# Mutations in a nanobody modelled against a polyketide cyclase/dehydrase

The target was a polyketide cyclase/dehydrase from Sphingomonadales, possibly one domain of the full protein. Its site spanned helices, strands and loops, with charged and hydrophobic side chains close together.

Target sequence: MKAETSFTINMAPIRVWSHLADFGAYAFWHPNYRFETDAMTPEQRIPLSYALYKGEYRIKAEATITASEKPDLFSWTVGIGGIAVLEETYRLESLASGTQVRHSIAFDGFFSRIIAVPFRRGLTQTLAIQDGAFVRFLKKEMHRAGGTNLNRHRRRARAARHTQKGANDG

Starting nanobody (VHH): EVQLQESGGGLVQAGGSLRLSCAASGSTISNKIMGWYRQAPGKQREVVAVITSSGKTYYVDSVKGRFTISRDNAKNTVYLQMNSLKPEDTAVYYCNVIFRSGSTLDEWGKGTLVTVSS

Predicted starting complex, target first:
């Protein structure tokens, strides 16, 4: 069984992909995942915890990176007790002015036939909540990098040229 | 296996500053994603700041621009510099490896109390 969501963001695919791979930031935007280490290489096994019941209950699991194809694809399986139970995938497609993000979760074929079909709506809602959180995080990152930082750099450059006649930069 | 000791808390007036320290022993923390958390009375413990193994930093919005997380891998220590403190920053502060904040493996130190008076 597979649940999938889609959204667009006015950010280049390489930047979107880099944020998805930055597991340290998940503590601030992702409602469910917490990872022990950064994702460095494909096939890396990464201990994680996953929040259930609105964060009241966390379970221990392990992610295995299954695709790390910058800037197009980032995916991992999640395993409990050494048994892979799902695969989570982010697929990125370039647009004229940004990125289309396809976000999916897939259960193994046996679970999709018996258990997951009645709960597909709940899974899609879970992905949508995660996507909303990610979009909010990305928008904050765009404001810092594109608007405020550029204007600050321009002001610093002008100030540095003006003050170099007789003063230090700080 | 890793043991974490928080220190540096105290009573401070609003607008004041404190520097918290998190000394690790028993294992190296240089390759781990580390965090500072806080728990106000009657509230859930929340993440405040995170530092990755590469030194990239993240903050909750309420402390951004006022708090700075850093690490010194040679001393196996993580710091939280807290400036422009507000009464709503009053809490017990804890450091931890981000991963260990799960319900079945939650191991927290005693923390360090920060009290900000108005």

All structures and binding outcomes here were predicted, with no experimental affinity data behind them. Numbering runs sequentially along each chain rather than by an antibody scheme, and residues belong to the binder unless assigned to the target. Each mutant was made from, and compared with, the working design, meaning the best design up to that point.

## I98→R

With I98→R, predicted affinity fell sharply. In CDR3, I98 had packed against target A27 and R34, whereas the mutant could not be placed with confidence. A long cationic side chain probably suited neither the small nonpolar alanine nor the neighbouring arginine.

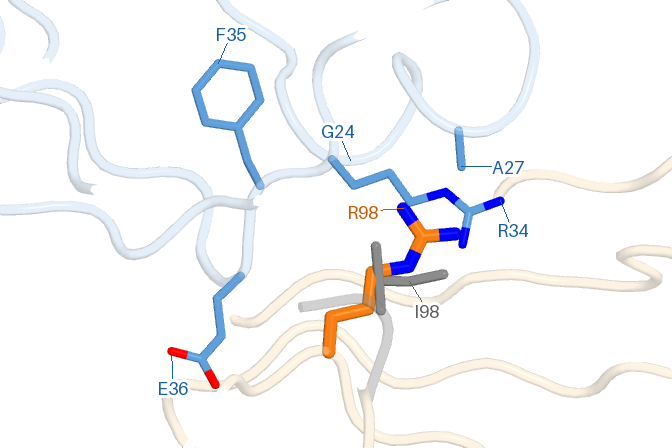
I98→R near target A27, R34 and E36, with the old side chain gray, the new one orange and target residues blue. These views use one predicted model apiece and draw its polar contacts as dashes; the text counts only contacts that most of the models share.

## F99→V

The model suggested that F99→V greatly enhanced recognition, and it was carried forward. In CDR3, F99 had lain against target E36, P47 and L48. Valine lost P47, added target F35 and S49, and formed a backbone hydrogen bond to S49. Removing the ring may have let the loop approach that strand.

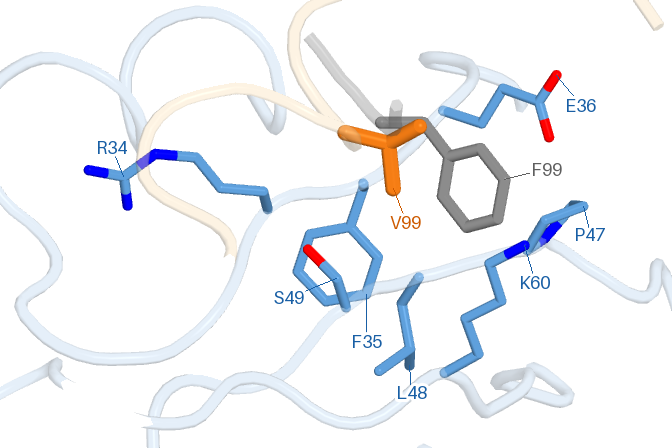
F99→V beside target F35, E36, P47, L48 and S49.

## Y59→N

Variant Y59→N was modelled as a severely compromised binder. Both side chains at this CDR2 position only grazed target F28. Elsewhere, contacts shifted, and I33, V47 and T52 lost their packing on target F23, F28 and D38, respectively. The tyrosine may have supported the binding surface indirectly.

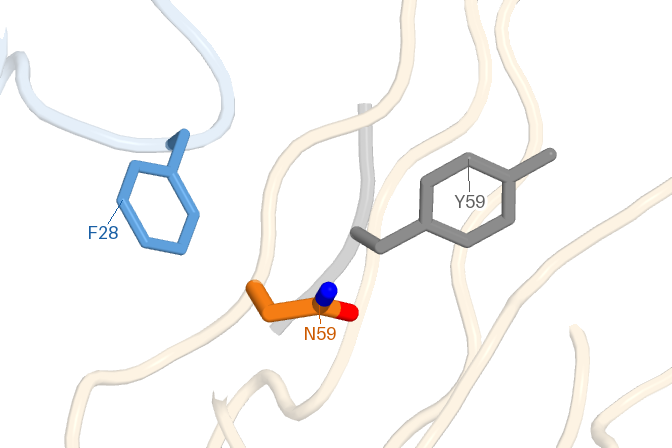
Y59→N beside target F28.

## K32→D/S103→Q

With K32→D/S103→Q, the nanobody was expected to bind far worse. K32 in CDR1 had formed a salt bridge with target E36, and S103 in CDR3 had touched target R58. No reliable binding mode emerged. Aspartate could have repelled E36, although the mutations were not tested separately.

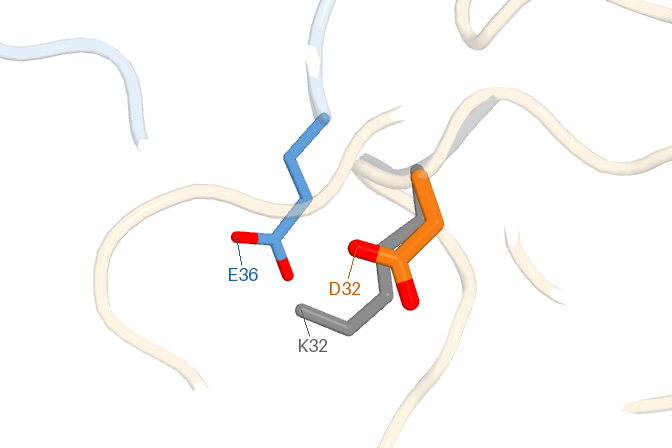
K32→D near target E36, with the mutant laid onto the earlier design's pose.

## Y58→G/I98→L

For Y58→G/I98→L, computed binding dropped steeply. Y58 in CDR2 had hydrogen-bonded to target D22 and covered target G24, A25 and F28, while I98 had rested on target A27. The mutant's placement was uncertain. Glycine removed a broad packing surface, but leucine may also have contributed.

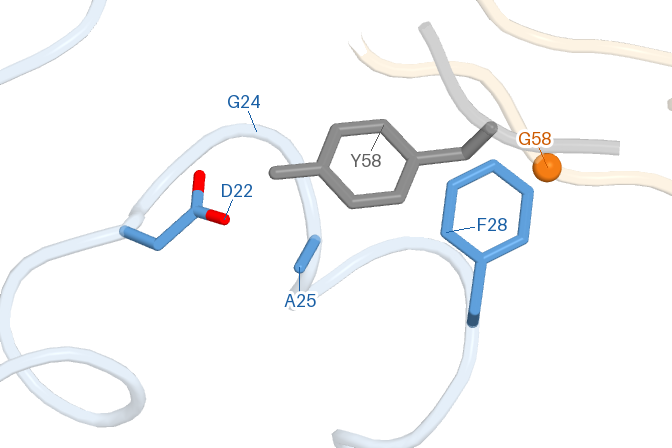
Y58→G near target D22, G24, A25 and F28.

## Y58→F

In the Y58→F variant, predicted recognition about equalled that of the working design, which was retained. Phenylalanine kept the packing on target D22, G24, A25 and F28 but lacked the hydrogen bond to D22. The hydroxyl therefore appeared dispensable.

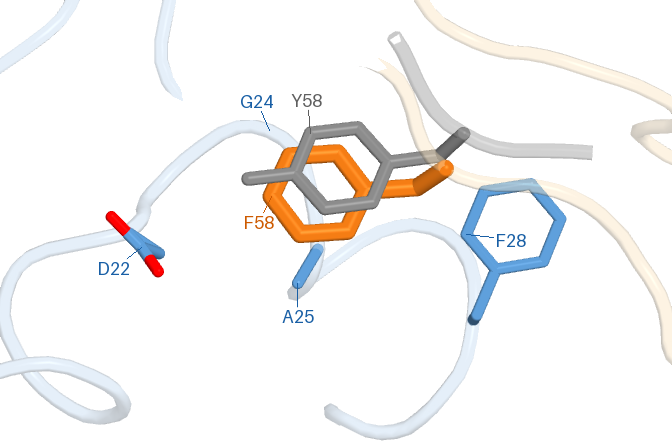
Y58→F beside target D22, G24, A25 and F28.

## K32→H

With K32→H, predicted affinity decreased greatly. Lysine had both packed and paired with target E36, and the mutant yielded no dependable pose. Histidine is shorter and mostly uncharged at neutral pH, so this single change suggested a need for lysine's reach and charge.

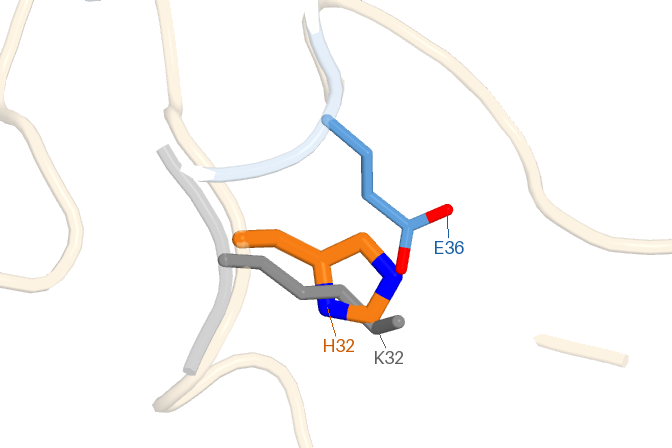
K32→H near target E36.

## Y58→R

The model indicated that Y58→R enhanced recognition, and this mutant became the working design. Arginine replaced the hydrogen bond with salt bridges to target D22 and E141. It lost target G24, kept A25 and F28, and reached F137. It apparently preserved much of the ring's packing while adding a charge suited to the flanking acids.

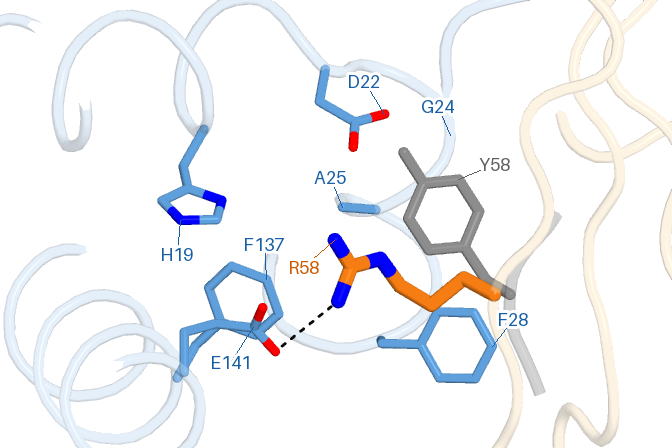
Y58→R among target D22, A25, F28, F137 and E141.

## T104→V

Variant T104→V behaved in the predictions as a much poorer binder. This CDR3 threonine had brushed target G55 and E56, while valine brushed target R58 and K60. Backbone hydrogen bonds from S54 to target D38 and from V99 to target S49 disappeared. Losing the hydroxyl may have rearranged the loop.

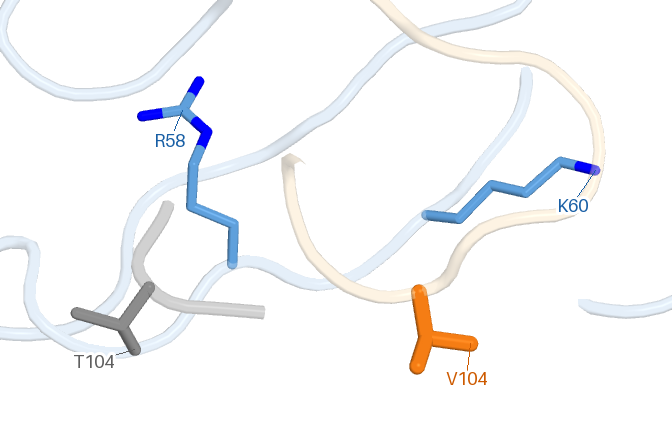
T104→V near target R58 and K60, with the old binder laid onto the new pose.

## S103→V/L105→I

With S103→V/L105→I, the binder was predicted to bind worse. In CDR3, position 103 shifted from target R58 to target Y57, and position 105 lost its faint contact with Y57. Both new side chains were β-branched and may have constrained the loop, but their effects could not be separated.

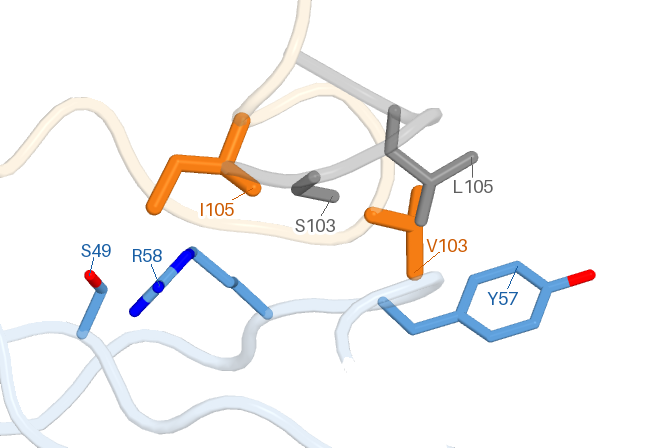
S103→V/L105→I near target S49, Y57 and R58, with the old binder laid onto the new pose.

## V50→Y/S103→Y

For V50→Y/S103→Y, modelled binding went down markedly. V50 in CDR2 had packed on target G24 and F28, and tyrosine kept only F28. Y103 added target S49 to its contact with target R58, but I33 lost target F23 and S54 lost its hydrogen bond to target D38. Either ring could have displaced the binder.

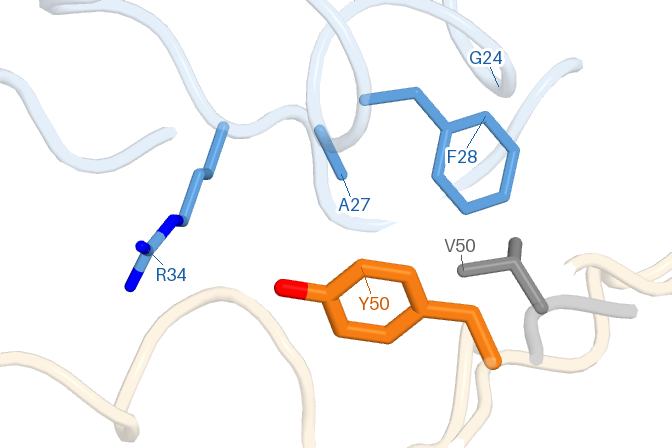
V50→Y near target G24, A27, F28 and R34.

## K32→T/K56→R

In the K32→T/K56→R variant, computed recognition was far poorer than in the working design. T32 still touched target E36 but could not form a salt bridge. In CDR2, R56 kept the lysine's salt bridge to target D22, lost its packing there, and added a bridge to target D38. Given K32→H, the missing charge at 32 was the likelier cause, though this was not isolated.

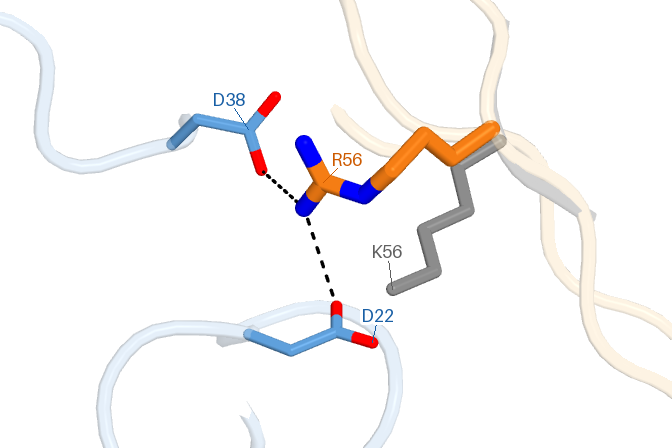
K56→R beside target D22 and D38.

## T52→I

With T52→I, expected affinity fell substantially. Both side chains at this CDR2 position packed on target D38, but S54 lost its backbone hydrogen bond to D38 and K56 its packing on target D22. A larger, nonpolar group probably fitted poorly against this acidic patch.

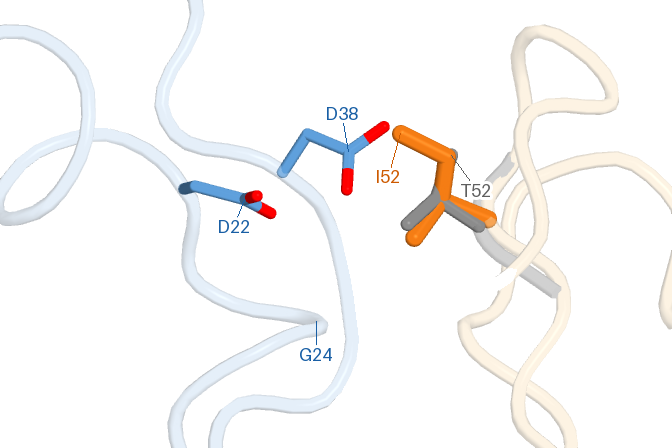
T52→I near target D22, G24 and D38.

## V99→G/G102→S

The model suggested that V99→G/G102→S improved recognition, and both mutations were carried forward. G99 gave up valine's packing but kept the backbone hydrogen bond to target S49. Position 102, previously grazing target G55 and R58, made no persistent contact.

I33, V97 and S101 gained packing on target D38, E36 and R58, respectively, while V47 left target A27 and F28 and S54 lost its bond to D38. Moving the flexible glycine may have reseated CDR3, but neither mutation could be credited alone.

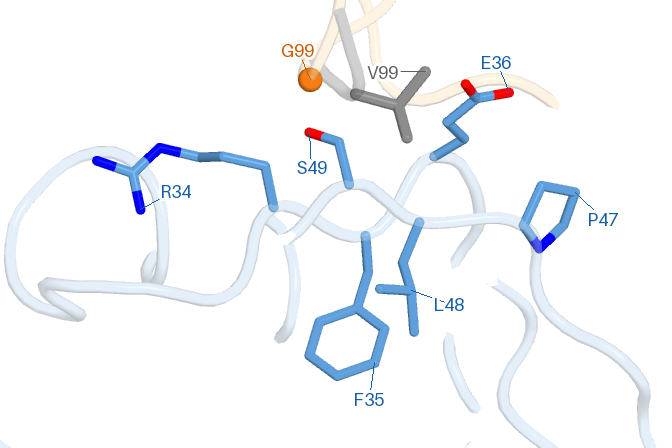
V99→G beside target F35, E36, L48 and S49.

## R100→Y

Variant R100→Y was predicted to be a weaker binder. This CDR3 arginine had made no stable target contact, and tyrosine only skimmed target E36, while T104 lost its packing on target R58. These small changes did not clearly explain the result.

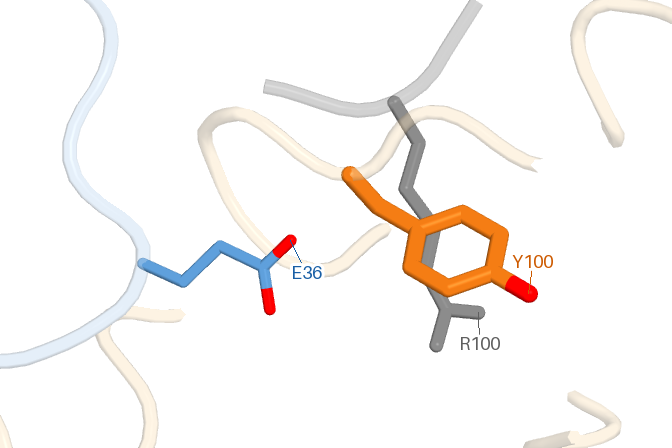
R100→Y near target E36.

## I98→V

With I98→V, the nanobody was expected to bind less well. Valine kept target R34 but lost target A27. V47 regained target F28, but S103 lost target Y57 and its hydrogen bond to the target R58 backbone, and T104 also left R58. Isoleucine's extra carbon may have helped to anchor CDR3.

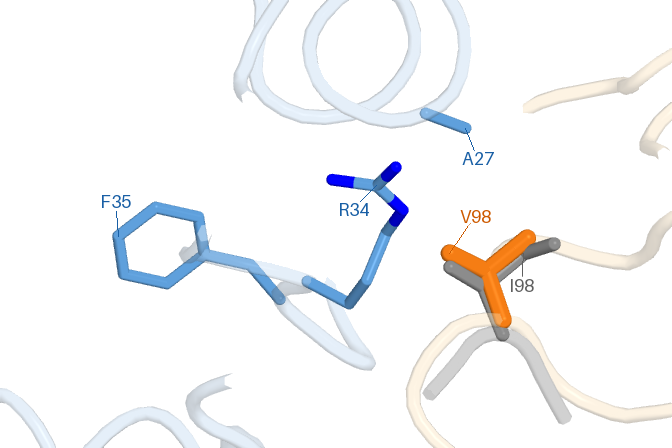
I98→V beside target A27, R34 and F35.

## T52→S

For T52→S, predicted binding stayed about level, and the working design was unchanged. Serine touched target D38 more lightly, and S101 lost its packing on target R58. Together with T52→I, this suggested that a small hydroxyl-bearing side chain mattered more than close packing.

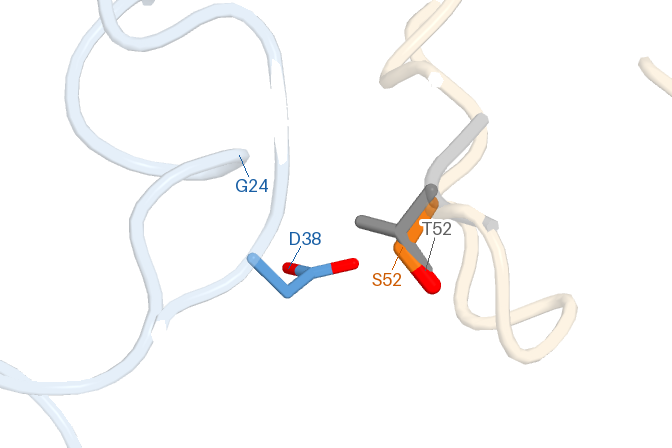
T52→S near target G24 and D38.

## T52→E/S103→N

In the T52→E/S103→N variant, modelled recognition was poorer. E52 hydrogen-bonded to the target G24 backbone but placed its negative charge near target D22 and D38. N103 exchanged serine's contacts with target Y57 and R58 for a hydrogen bond to the target E56 backbone, and T104 lost target R58 and K60. Repulsion and a shifted CDR3 were both plausible causes.

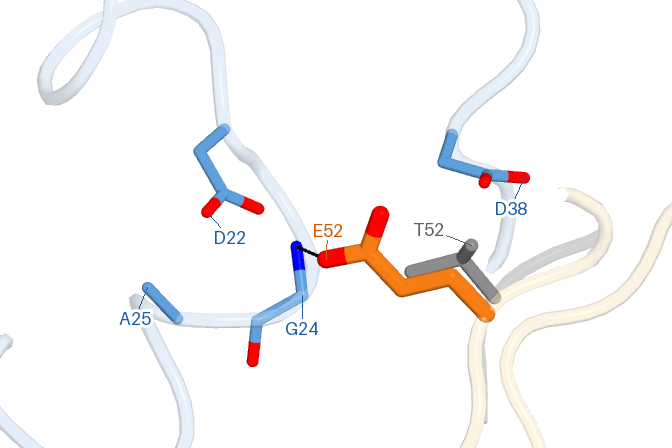
T52→E near target D22, G24 and D38.

## The final design

The best design overall came from V99→G/G102→S and differed from the start by Y58→R/F99→G/G102→S. It was predicted to bind far better than the starting nanobody, and its interface was modelled with confidence.

Final sequence: EVQLQESGGGLVQAGGSLRLSCAASGSTISNKIMGWYRQAPGKQREVVAVITSSGKTRYVDSVKGRFTISRDNAKNTVYLQMNSLKPEDTAVYYCNVIGRSSSTLDEWGKGTLVTVSS

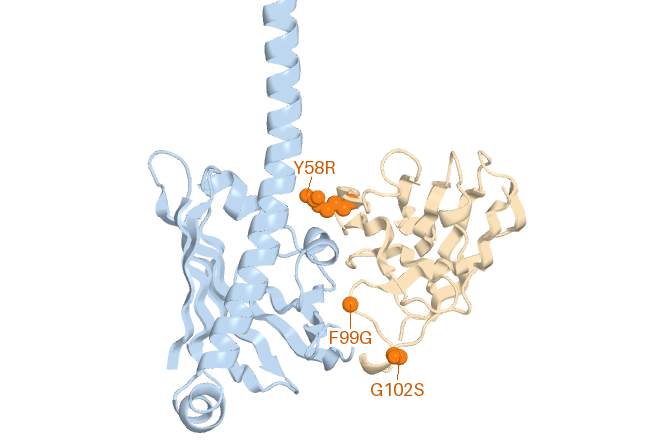
The whole final complex, with the target pale blue, the binder pale orange and side chains that differ from the start as orange spheres.

## What the predictions favored

The predictions favored positive side chains facing the target's acids: K32 at target E36, K56 at target D22, and R58 between target D22 and E141. Position 52, beside target D38, suited a small polar residue, threonine or serine. In return, D61 and D106 paired with target K140 and K60, although neither was varied.

Nonpolar packing came from I33 on target F23 and the E36–D38 loop, V50 on target G24 and F28, and I98 on target A27 and R34. Position 99 did best with a small residue whose backbone could bond to target S49, while S103 and T104 lay along target Y57, R58 and K60.

The predictions argued against removing the charge at 32, enlarging 52, returning the ring to 99, or giving 98 a charged or shorter side chain. Every mutant altering S103 fared worse, though each carried another mutation. Y59, R100 and T104 were also best retained, even though they had scarcely touched the target, if at all, when they were mutated.